# Mutating a nanobody against a DUF6985 domain-containing protein

The target is a DUF6985 domain-containing protein from Coriobacteriia: MSKVDKTIWGRKLQLKVIYDCFEDEKIAPSQEKALSSFLGDCPEVELSLASLKNYCEKHSAGKIKADDIDNVYKYVVPRSIFVMRKPKGAVALLCDFKFDIEHGIAIVFKDGRLESITTQNAVM

The starting nanobody, numbered sequentially along its chain, is: QVQLVESGGGLVQPGGRLRLSCAASGFTSSINFMQWYRQSPGTERELVAAIIWRSGSTDYGDSVKGRFTISRDNAKTTVYLEMNSLKPEDTATYYCSAFNLEGLYWGRGTQVTVSS

Predicted structure:
């Protein structure tokens, strides 16, 4: 497993890369392209912050409001990039999540656009 | 080296039962969760069931909810899938997977065939 550098929500991180491949399966060209595109100029990562704050509020059982989140890292910490095989062109930013430590968060980007915010096991 | 070995597949008639096992070995770090997936030729793989290793919390695909049960044996590092009320639509290769901080790992799969 390799690590890559990426600035996410104003913080430079080293993120582990995990490929969605069966044991004897090679990394698909579409997976390599998806990762390369995500590591390049992907402004949707920064734009996703508003959607992520709403997700935090929704899953906080009324403890926080999205508009009051000044440091999202108090609640969400990116750990790895999951390079999906399906759908093609998709990567998920896998994060620890304060309000659901068991399931975490997966922020899915497809073709440079935010597709969904869900649990880690839902994207695997 | 990490290995996941599925077993328990076979041929059964509609309405039948099977129990799949997936024995995991070679992990040096804690497992976060384990899952069962299935795939038929020409289709996309489909999540069947998941279990969070630490808490034992489970989740199921809509098509199997109420019929299948995932469980685990921590001492054996083994996950099970109890499959009841089997339908022809459940025919597939069933794959075990495990996720931890080091990666996502897959077994080679076990065939389940439901046919009259």
């Amino acid at each position: 497993m390799s690590k890559v550098d990426k600035t996410i929500w104003g913080r430079k991180l080293q993120l582990k890369v995990i490929y969605d491949c069966f044991e004897d399966e090679k990394i698909a060209p579409s997976q390599e392209k998806a990762l390369s595109s995500f590591l390049g100029d992907c402004p949707e990562v920064e734009l996703s912050l508003a959607s992520l704050k709403n997700y935090c509020e929704k899953h906080s059982a009324g403890k926080i409001k999205a508009d009051d989140i000044d440091n999202v890292y108090k609640y969400v910490v990116p750990r790895s990039i999951f390079v999906m095989r399906k759908p093609k062109g998709a990567v998920a930013l896998l994060c620890d999540f304060k309000f659901d430590i068991e399931h975490g968060i997966a922020i899915v980007f497809k073709d440079g656009r935010l597709e969904s915010i869900t649990t880690q096991n839902a994207v695997m | 080296q990490v290995q996941l070995v599925e077993s328990g597949g076979g041929l059964v008639q509609p309405g039948g039962r099977l129990r799949l096992s997936c024995a995991a070995s070679g992990f040096t770090s804690s497992i976060n969760f384990m899952q069962w997936y299935r795939q038929s030729p020409g289709t996309e793989r489909e999540l069947v069931a998941a279990i969070i290793w630490r808490s034992g919390s489970t989740d199921y695909g809509d098509s199997v909810k109420g019929r299948f049960t995932i469980s685990r044996d921590n001492a054996k590092t083994t996950v099970y899938l109890e499959m009841n009320s089997l339908k022809p639509e459940d025919t597939a290769t069933y794959y075990c997977s495990a996720f931890n901080l080091e990666g996502l790992y897959w077994g080679r799969g076990t065939q389940v065939t439901v046919s009259s």

All structures and outcomes here are computed rather than measured, and real binding may differ.

Mutant 1. The binder takes lysine in place of Ser55 in CDR2 and leucine in place of Phe99 in CDR3. Ser55 hydrogen-bonds to target Glu102, and Phe99 rests against target Leu94 and Met124. All told, the mutant is predicted to bind more weakly than the starting design, which remains the parent. Its position on the target is too uncertain to assign contacts, and neither mutation can be blamed alone.

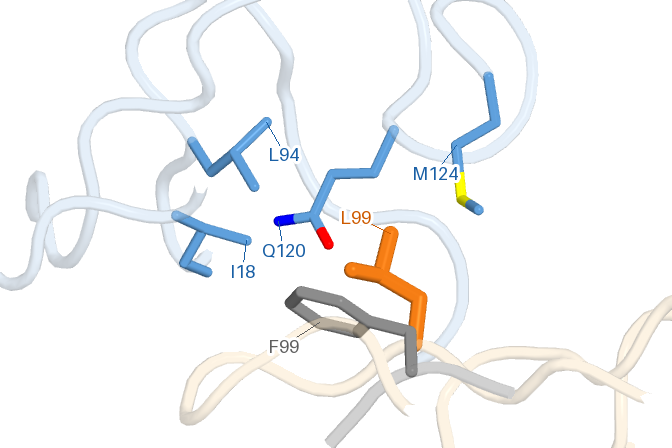
Leucine in place of binder Phe99, with the old side chain in gray, the new one in orange, and target Ile18, Leu94, Gln120 and Met124 in blue. Throughout, dashed lines are the polar contacts of just the one model drawn; the discussion ignores those that don't recur across predictions.

Mutant 2. CDR3 receives asparagine in place of Phe99 and isoleucine in place of Leu101. The phenylalanine touches target Leu94 and Met124, and the leucine touches target Arg79. This pair is expected to lower affinity sharply, so the parent stays. No reliable complex emerges, though a small polar amide is probably a poor substitute for a ring among hydrophobic neighbors.

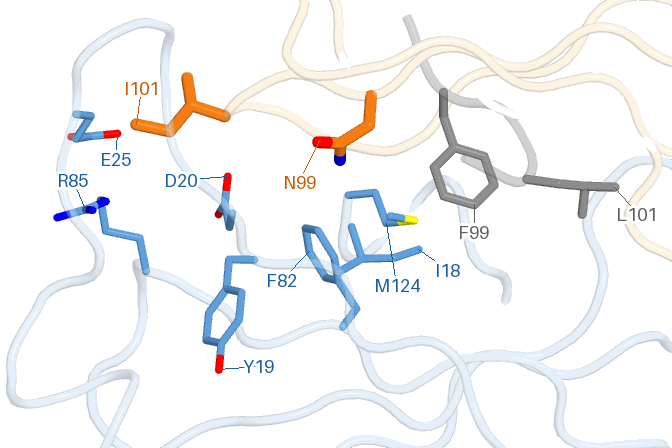
Asparagine in place of binder Phe99 and isoleucine in place of Leu101, with target residues including Ile18, Phe82 and Met124.

Mutant 3. The binder has glycine in place of Ser55, which hydrogen-bonds to target Glu102, and histidine in place of Leu101, which lies against target Arg79. Against the target, this mutant is predicted to perform better, and it becomes the parent. Gly55 bonds to target Glu102 through its backbone. His101 keeps the Arg79 contact, reaches target Leu94 and hydrogen-bonds to target Ser80 and Gln120, while binder Glu44 loses its packing with target Lys86. Histidine plausibly suits this partly polar site because its ring can both pack and bond, though the glycine may also contribute.

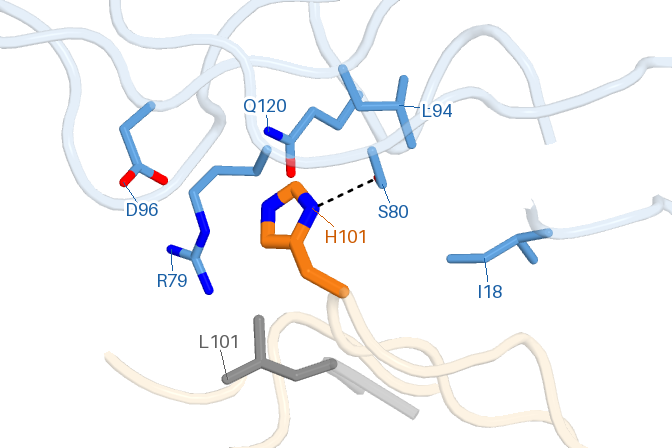
Histidine in place of binder Leu101, with target Arg79, Ser80, Leu94 and Gln120.

Mutant 4. CDR2 carries tyrosine in place of Ile52 and serine in place of Arg54. Ile52 sits against target Glu102 and His103, while Arg54 only grazes target Ile101 and Glu102. The thing to know about this pair is that it strengthens the modelled interaction, and both mutations are carried forward. Tyr52 keeps the isoleucine's contacts and adds packing and hydrogen bonding with target Asn121. Ser54 stays marginal, and the backbone of binder Gly56 now bonds to target Glu102. The gain could reflect tyrosine's longer reach, a better-seated loop, or both.

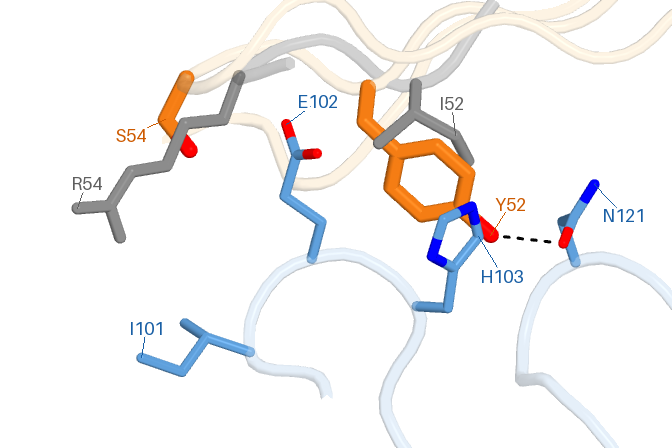
Tyrosine in place of binder Ile52 and serine in place of Arg54, with target Ile101, Glu102, His103 and Asn121.

Mutant 5. The binder takes proline in place of Asp59, which brushes target Asn121, and isoleucine in place of Leu104, which leans on target Phe82. All told, the mutant is predicted to bind far more weakly, and it is dropped. Ile104 touches target Ile18, Phe82 and Met124, but binder His101 loses target Leu94 and binder Ser57 rearranges its hydrogen bonds. The contacts do not readily explain so large a loss; proline or the branched isoleucine may strain its loop.

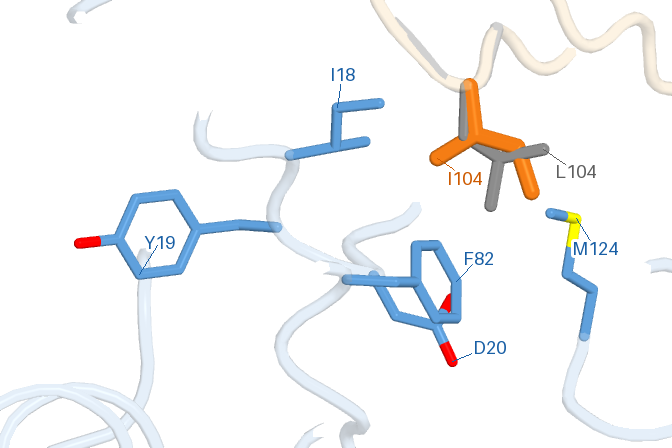
Isoleucine in place of binder Leu104, with target Ile18, Phe82 and Met124.

Mutant 6. The only mutation is tyrosine in place of binder Phe99, whose ring now nestles among target Ile18, Leu94 and Met124. Tyrosine here is expected to lower affinity greatly, so phenylalanine stays. The new ring keeps the same partners, but binder His101 loses its packing with target Arg79 and Leu94 and its bond to target Ser80. The added hydroxyl probably fits this hydrophobic patch poorly and displaces the nearby histidine.

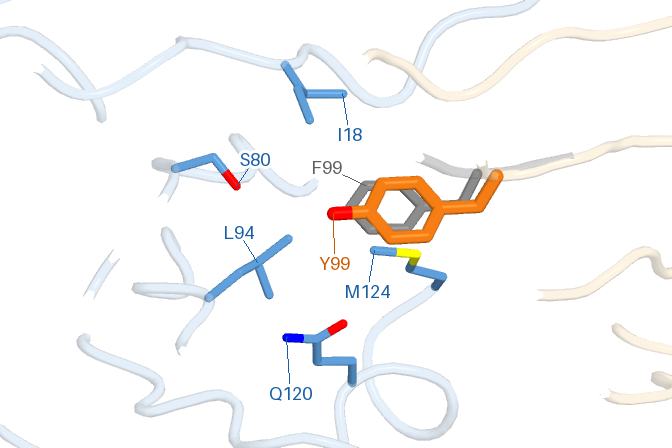
Tyrosine in place of binder Phe99, with target Ile18, Ser80, Leu94 and Met124.

Mutant 7. CDR2 receives threonine in place of Ser57, which hydrogen-bonds to target Glu102. Against the target, the mutant is computed to outperform the parent, and replaces it. Thr57 bonds to that glutamate through both side chain and backbone. Binder Asp59 gains a hydrogen bond to target His103 and binder Leu104 reaches target Met124, although binder Tyr52 loses its packing with target Asn121. Threonine retains the hydroxyl, and its extra methyl group may steady the loop in a favorable shape.

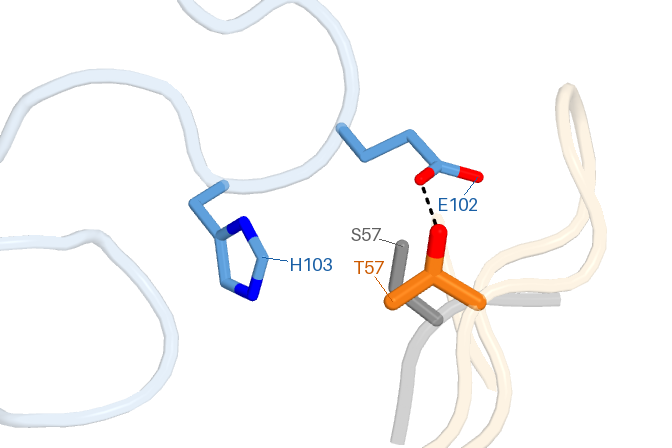
Threonine in place of binder Ser57, with target Glu102 and His103.

Mutant 8. The binder has proline in place of Ile31, a CDR1 residue with no consistent target contact, and serine in place of Thr57, which bonds to target Glu102. The thing to know about this pair is that it leaves the predicted interaction about the same, and the parent is kept. Pro31 also finds no steady partner, while Ser57 keeps the side-chain bond without the backbone one. Either threonine's advantage is modest or the proline offsets its loss.

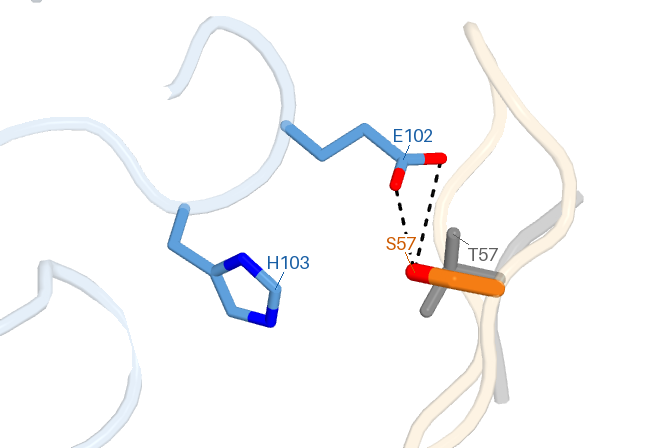
Serine in place of binder Thr57, with target Glu102 and His103.

Mutant 9. The binder takes isoleucine in place of Tyr52 and leucine in place of His101. Tyr52 lies against target Glu102 and His103, while His101 packs with target Arg79, Ser80 and Leu94 and bonds to Ser80 and Gln120. All told, the mutant is predicted to bind much more weakly, and the parent stands. Ile52 covers the tyrosine's partners plus target Asn121, but Leu101 manages only the Arg79 contact and a backbone bond to Ser80. Binder Gly56 and Asp59 also lose their bonds to the target. Leucine's lack of polar side-chain atoms is a likely factor, though it is not isolated here.

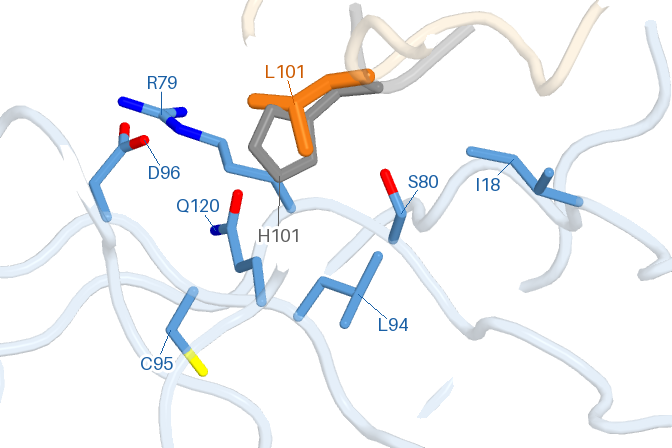
Leucine in place of binder His101, with target Arg79, Ser80, Leu94 and Gln120.

Mutant 10. The binder carries serine in place of Phe33 in CDR1 and valine in place of Leu104 in CDR3. Phe33 covers target Asn121 and Met124, and Leu104 meets target Phe82 and Met124. These mutations are expected to lower affinity steeply, and neither is kept. The mutant cannot be placed with confidence, but shrinking both side chains plausibly strips hydrophobic cover from target Met124.

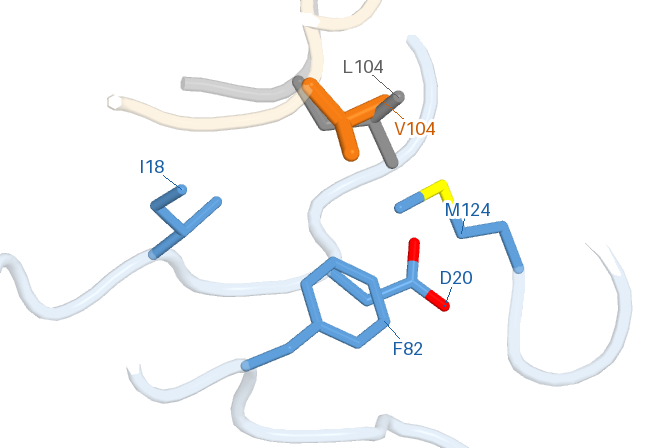
Valine in place of binder Leu104, laid onto the parent's pose, with target Ile18, Asp20, Phe82 and Met124.

Mutant 11. The single mutation is glutamine in place of binder His101, which engages target Arg79, Ser80, Leu94 and Gln120. Against the target, the mutant is predicted to perform far worse than the parent, so histidine stays. Gln101 merely skims target Lys16 and Ile18, and binder Gly56 loses its bond to target Glu102. Glutamine can also donate and accept hydrogen bonds, which suggests that the site needs the shape of histidine's flat ring as well as its polarity.

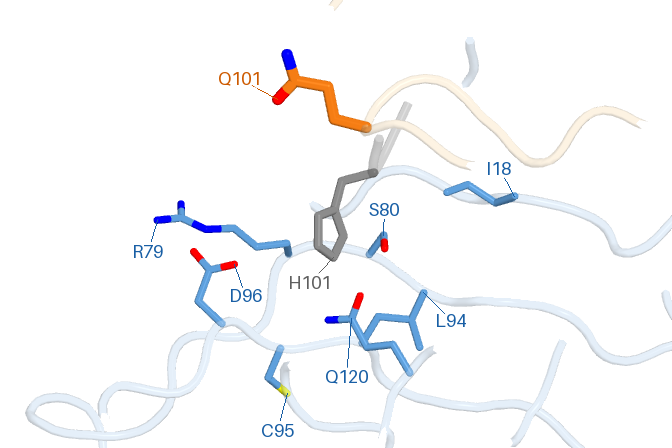
Glutamine in place of binder His101, with target Ile18, Arg79, Ser80, Leu94 and Gln120.

Mutant 12. CDR3 has tyrosine in place of Phe99 and lysine in place of the binder's own Glu102. Phe99 contacts target Ile18, Leu94 and Met124, while the glutamate lies at the fringe of target Lys16 and Ile18. The thing to know about this pair is that it greatly weakens the modelled interaction, and it is discarded. There is no dependable pose to inspect. Tyrosine alone is costly in mutant 6, and a positive charge near target Lys16 may add repulsion.

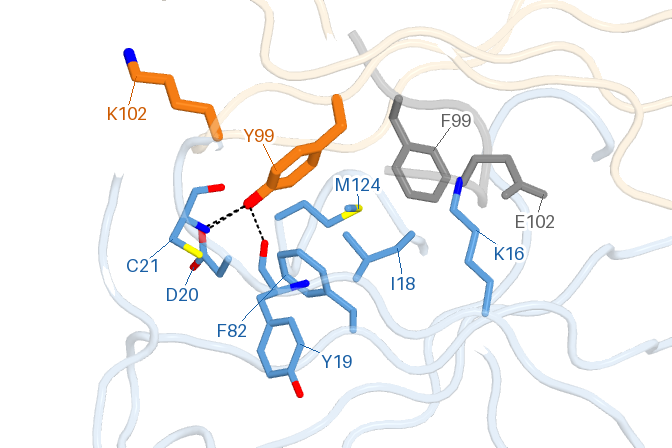
Tyrosine in place of binder Phe99 and lysine in place of binder Glu102, with target Lys16, Ile18, Phe82 and Met124.

Mutant 13. The binder takes serine in place of Thr57, a partner of target Glu102, and proline in place of His101, which fills the site around target Ser80 and Gln120. All told, predicted binding is far weaker, and the parent is unchanged. Ser57 still bonds to the glutamate, but Pro101 makes only glancing contact with target Lys16 and Ile18. Since serine is tolerated in mutant 8, proline is the likelier cause: it removes histidine's bonding groups and constrains the backbone.

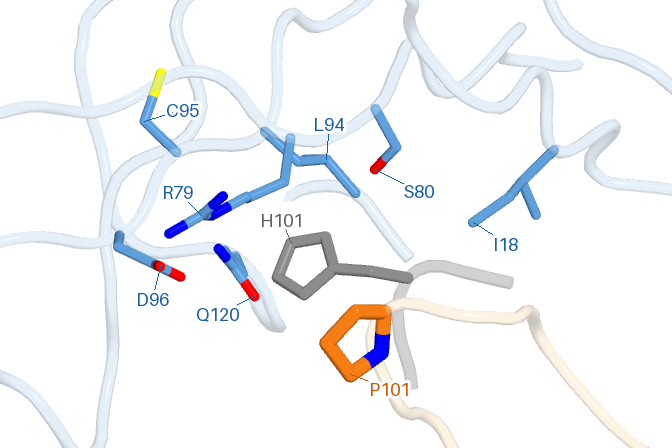
Proline in place of binder His101, with target Ile18, Arg79, Ser80 and Gln120.

Mutant 14. The binder receives tyrosine in place of Phe33, which rests on target Asn121 and Met124, and proline in place of Gly103, which scarcely reaches target Ile18. Together they are expected to lower affinity severely, and both are left behind. The binding arrangement is uncertain, so contacts offer no explanation. The hydroxyl may crowd the interface, or proline may forbid a CDR3 shape that glycine allows.

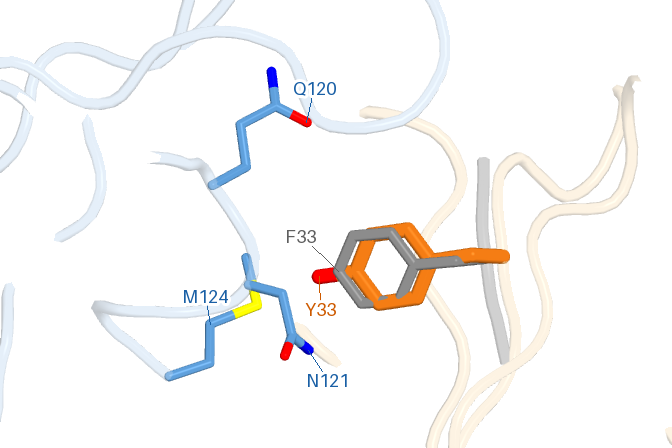
Tyrosine in place of binder Phe33, laid onto the parent's pose, with target Gln120, Asn121 and Met124.

Mutant 15. The binder has tyrosine in place of Gly55, whose backbone bonds to target Glu102, and leucine in place of His101, the partner of target Arg79, Ser80, Leu94 and Gln120. Against the target, the mutant is computed to perform far worse, so the parent remains. Tyr55 keeps the backbone bond and adds packing with target Ile101 and Glu102. Binder Leu101 touches Arg79 and bonds to Ser80 through its backbone, but misses Leu94 and Gln120. The extra CDR2 packing apparently cannot make up for losing histidine, and the bulky tyrosine may carry its own cost.

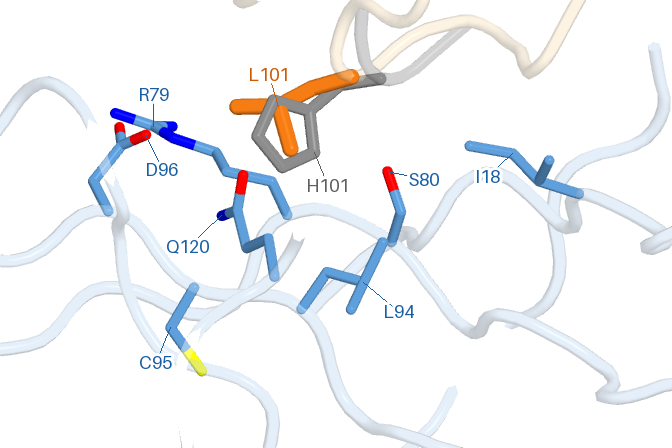
Leucine in place of binder His101, with target Arg79, Ser80, Leu94 and Gln120.

Mutant 16. The binder carries isoleucine in place of Tyr52, which touches target Glu102 and His103, and proline in place of His101, which bonds to target Ser80 and Gln120. The thing to know about this pair is that it weakens the predicted interaction by a wide margin, and it is not adopted. No trustworthy pose results, but the outcome agrees with the other mutants that remove His101.

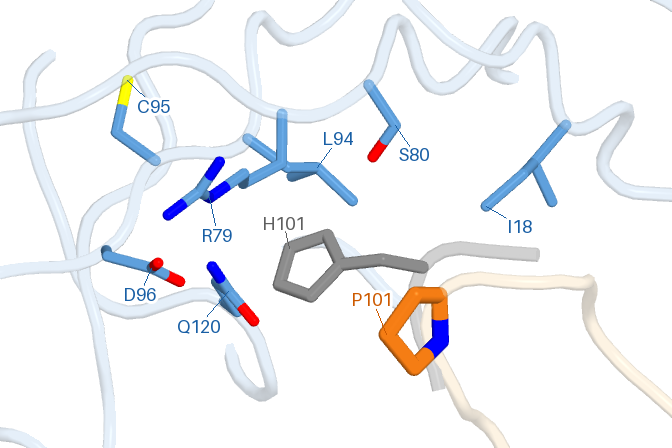
Proline in place of binder His101, with target Arg79, Ser80, Leu94 and Gln120.

The best design overall is mutant 7, which differs from the start by Tyr52, Ser54, Gly55, Thr57 and His101. It is predicted to bind far better than the starting nanobody, with moderate confidence in the modelled interface.

Its sequence is: QVQLVESGGGLVQPGGRLRLSCAASGFTSSINFMQWYRQSPGTERELVAAIYWSGGTTDYGDSVKGRFTISRDNAKTTVYLEMNSLKPEDTATYYCSAFNHEGLYWGRGTQVTVSS

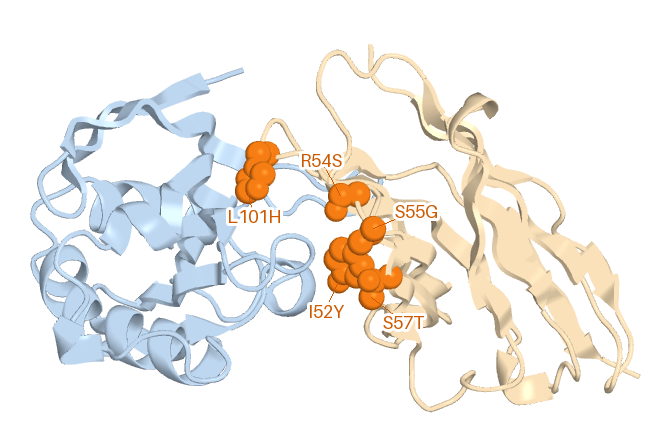
The whole final complex, with the target in pale blue, the binder in pale orange and the side chains that differ from the start as orange spheres.

The predictions favor a binder that combines hydrophobic packing with well-placed hydrogen bonds. In CDR3, they favor histidine at 101, packing against target Arg79 and Leu94 while bonding to target Ser80 and Gln120. Beside it, binder Phe99, Leu104 and Phe33 supply nonpolar side chains for the patch formed by target Ile18, Phe82, Leu94 and Met124.

In CDR2, they favor a loop that bonds to target Glu102 through the backbones of Gly55, Gly56 and Thr57 and the threonine's hydroxyl, with binder Tyr52 and Asp59 engaging target His103. The framework, untested by mutation, contributes too: binder Glu44 and Arg45 form salt bridges with target Lys86 and Asp20, and binder Tyr95 and Trp106 lie against target Phe22.

The clearest things to avoid in the binder are replacing His101 and adding a hydroxyl to Phe99. The predictions also disfavor smaller residues at 99, the substitutions tried at 33 and 104, and proline at 59 or 103, though that evidence comes only from paired mutations.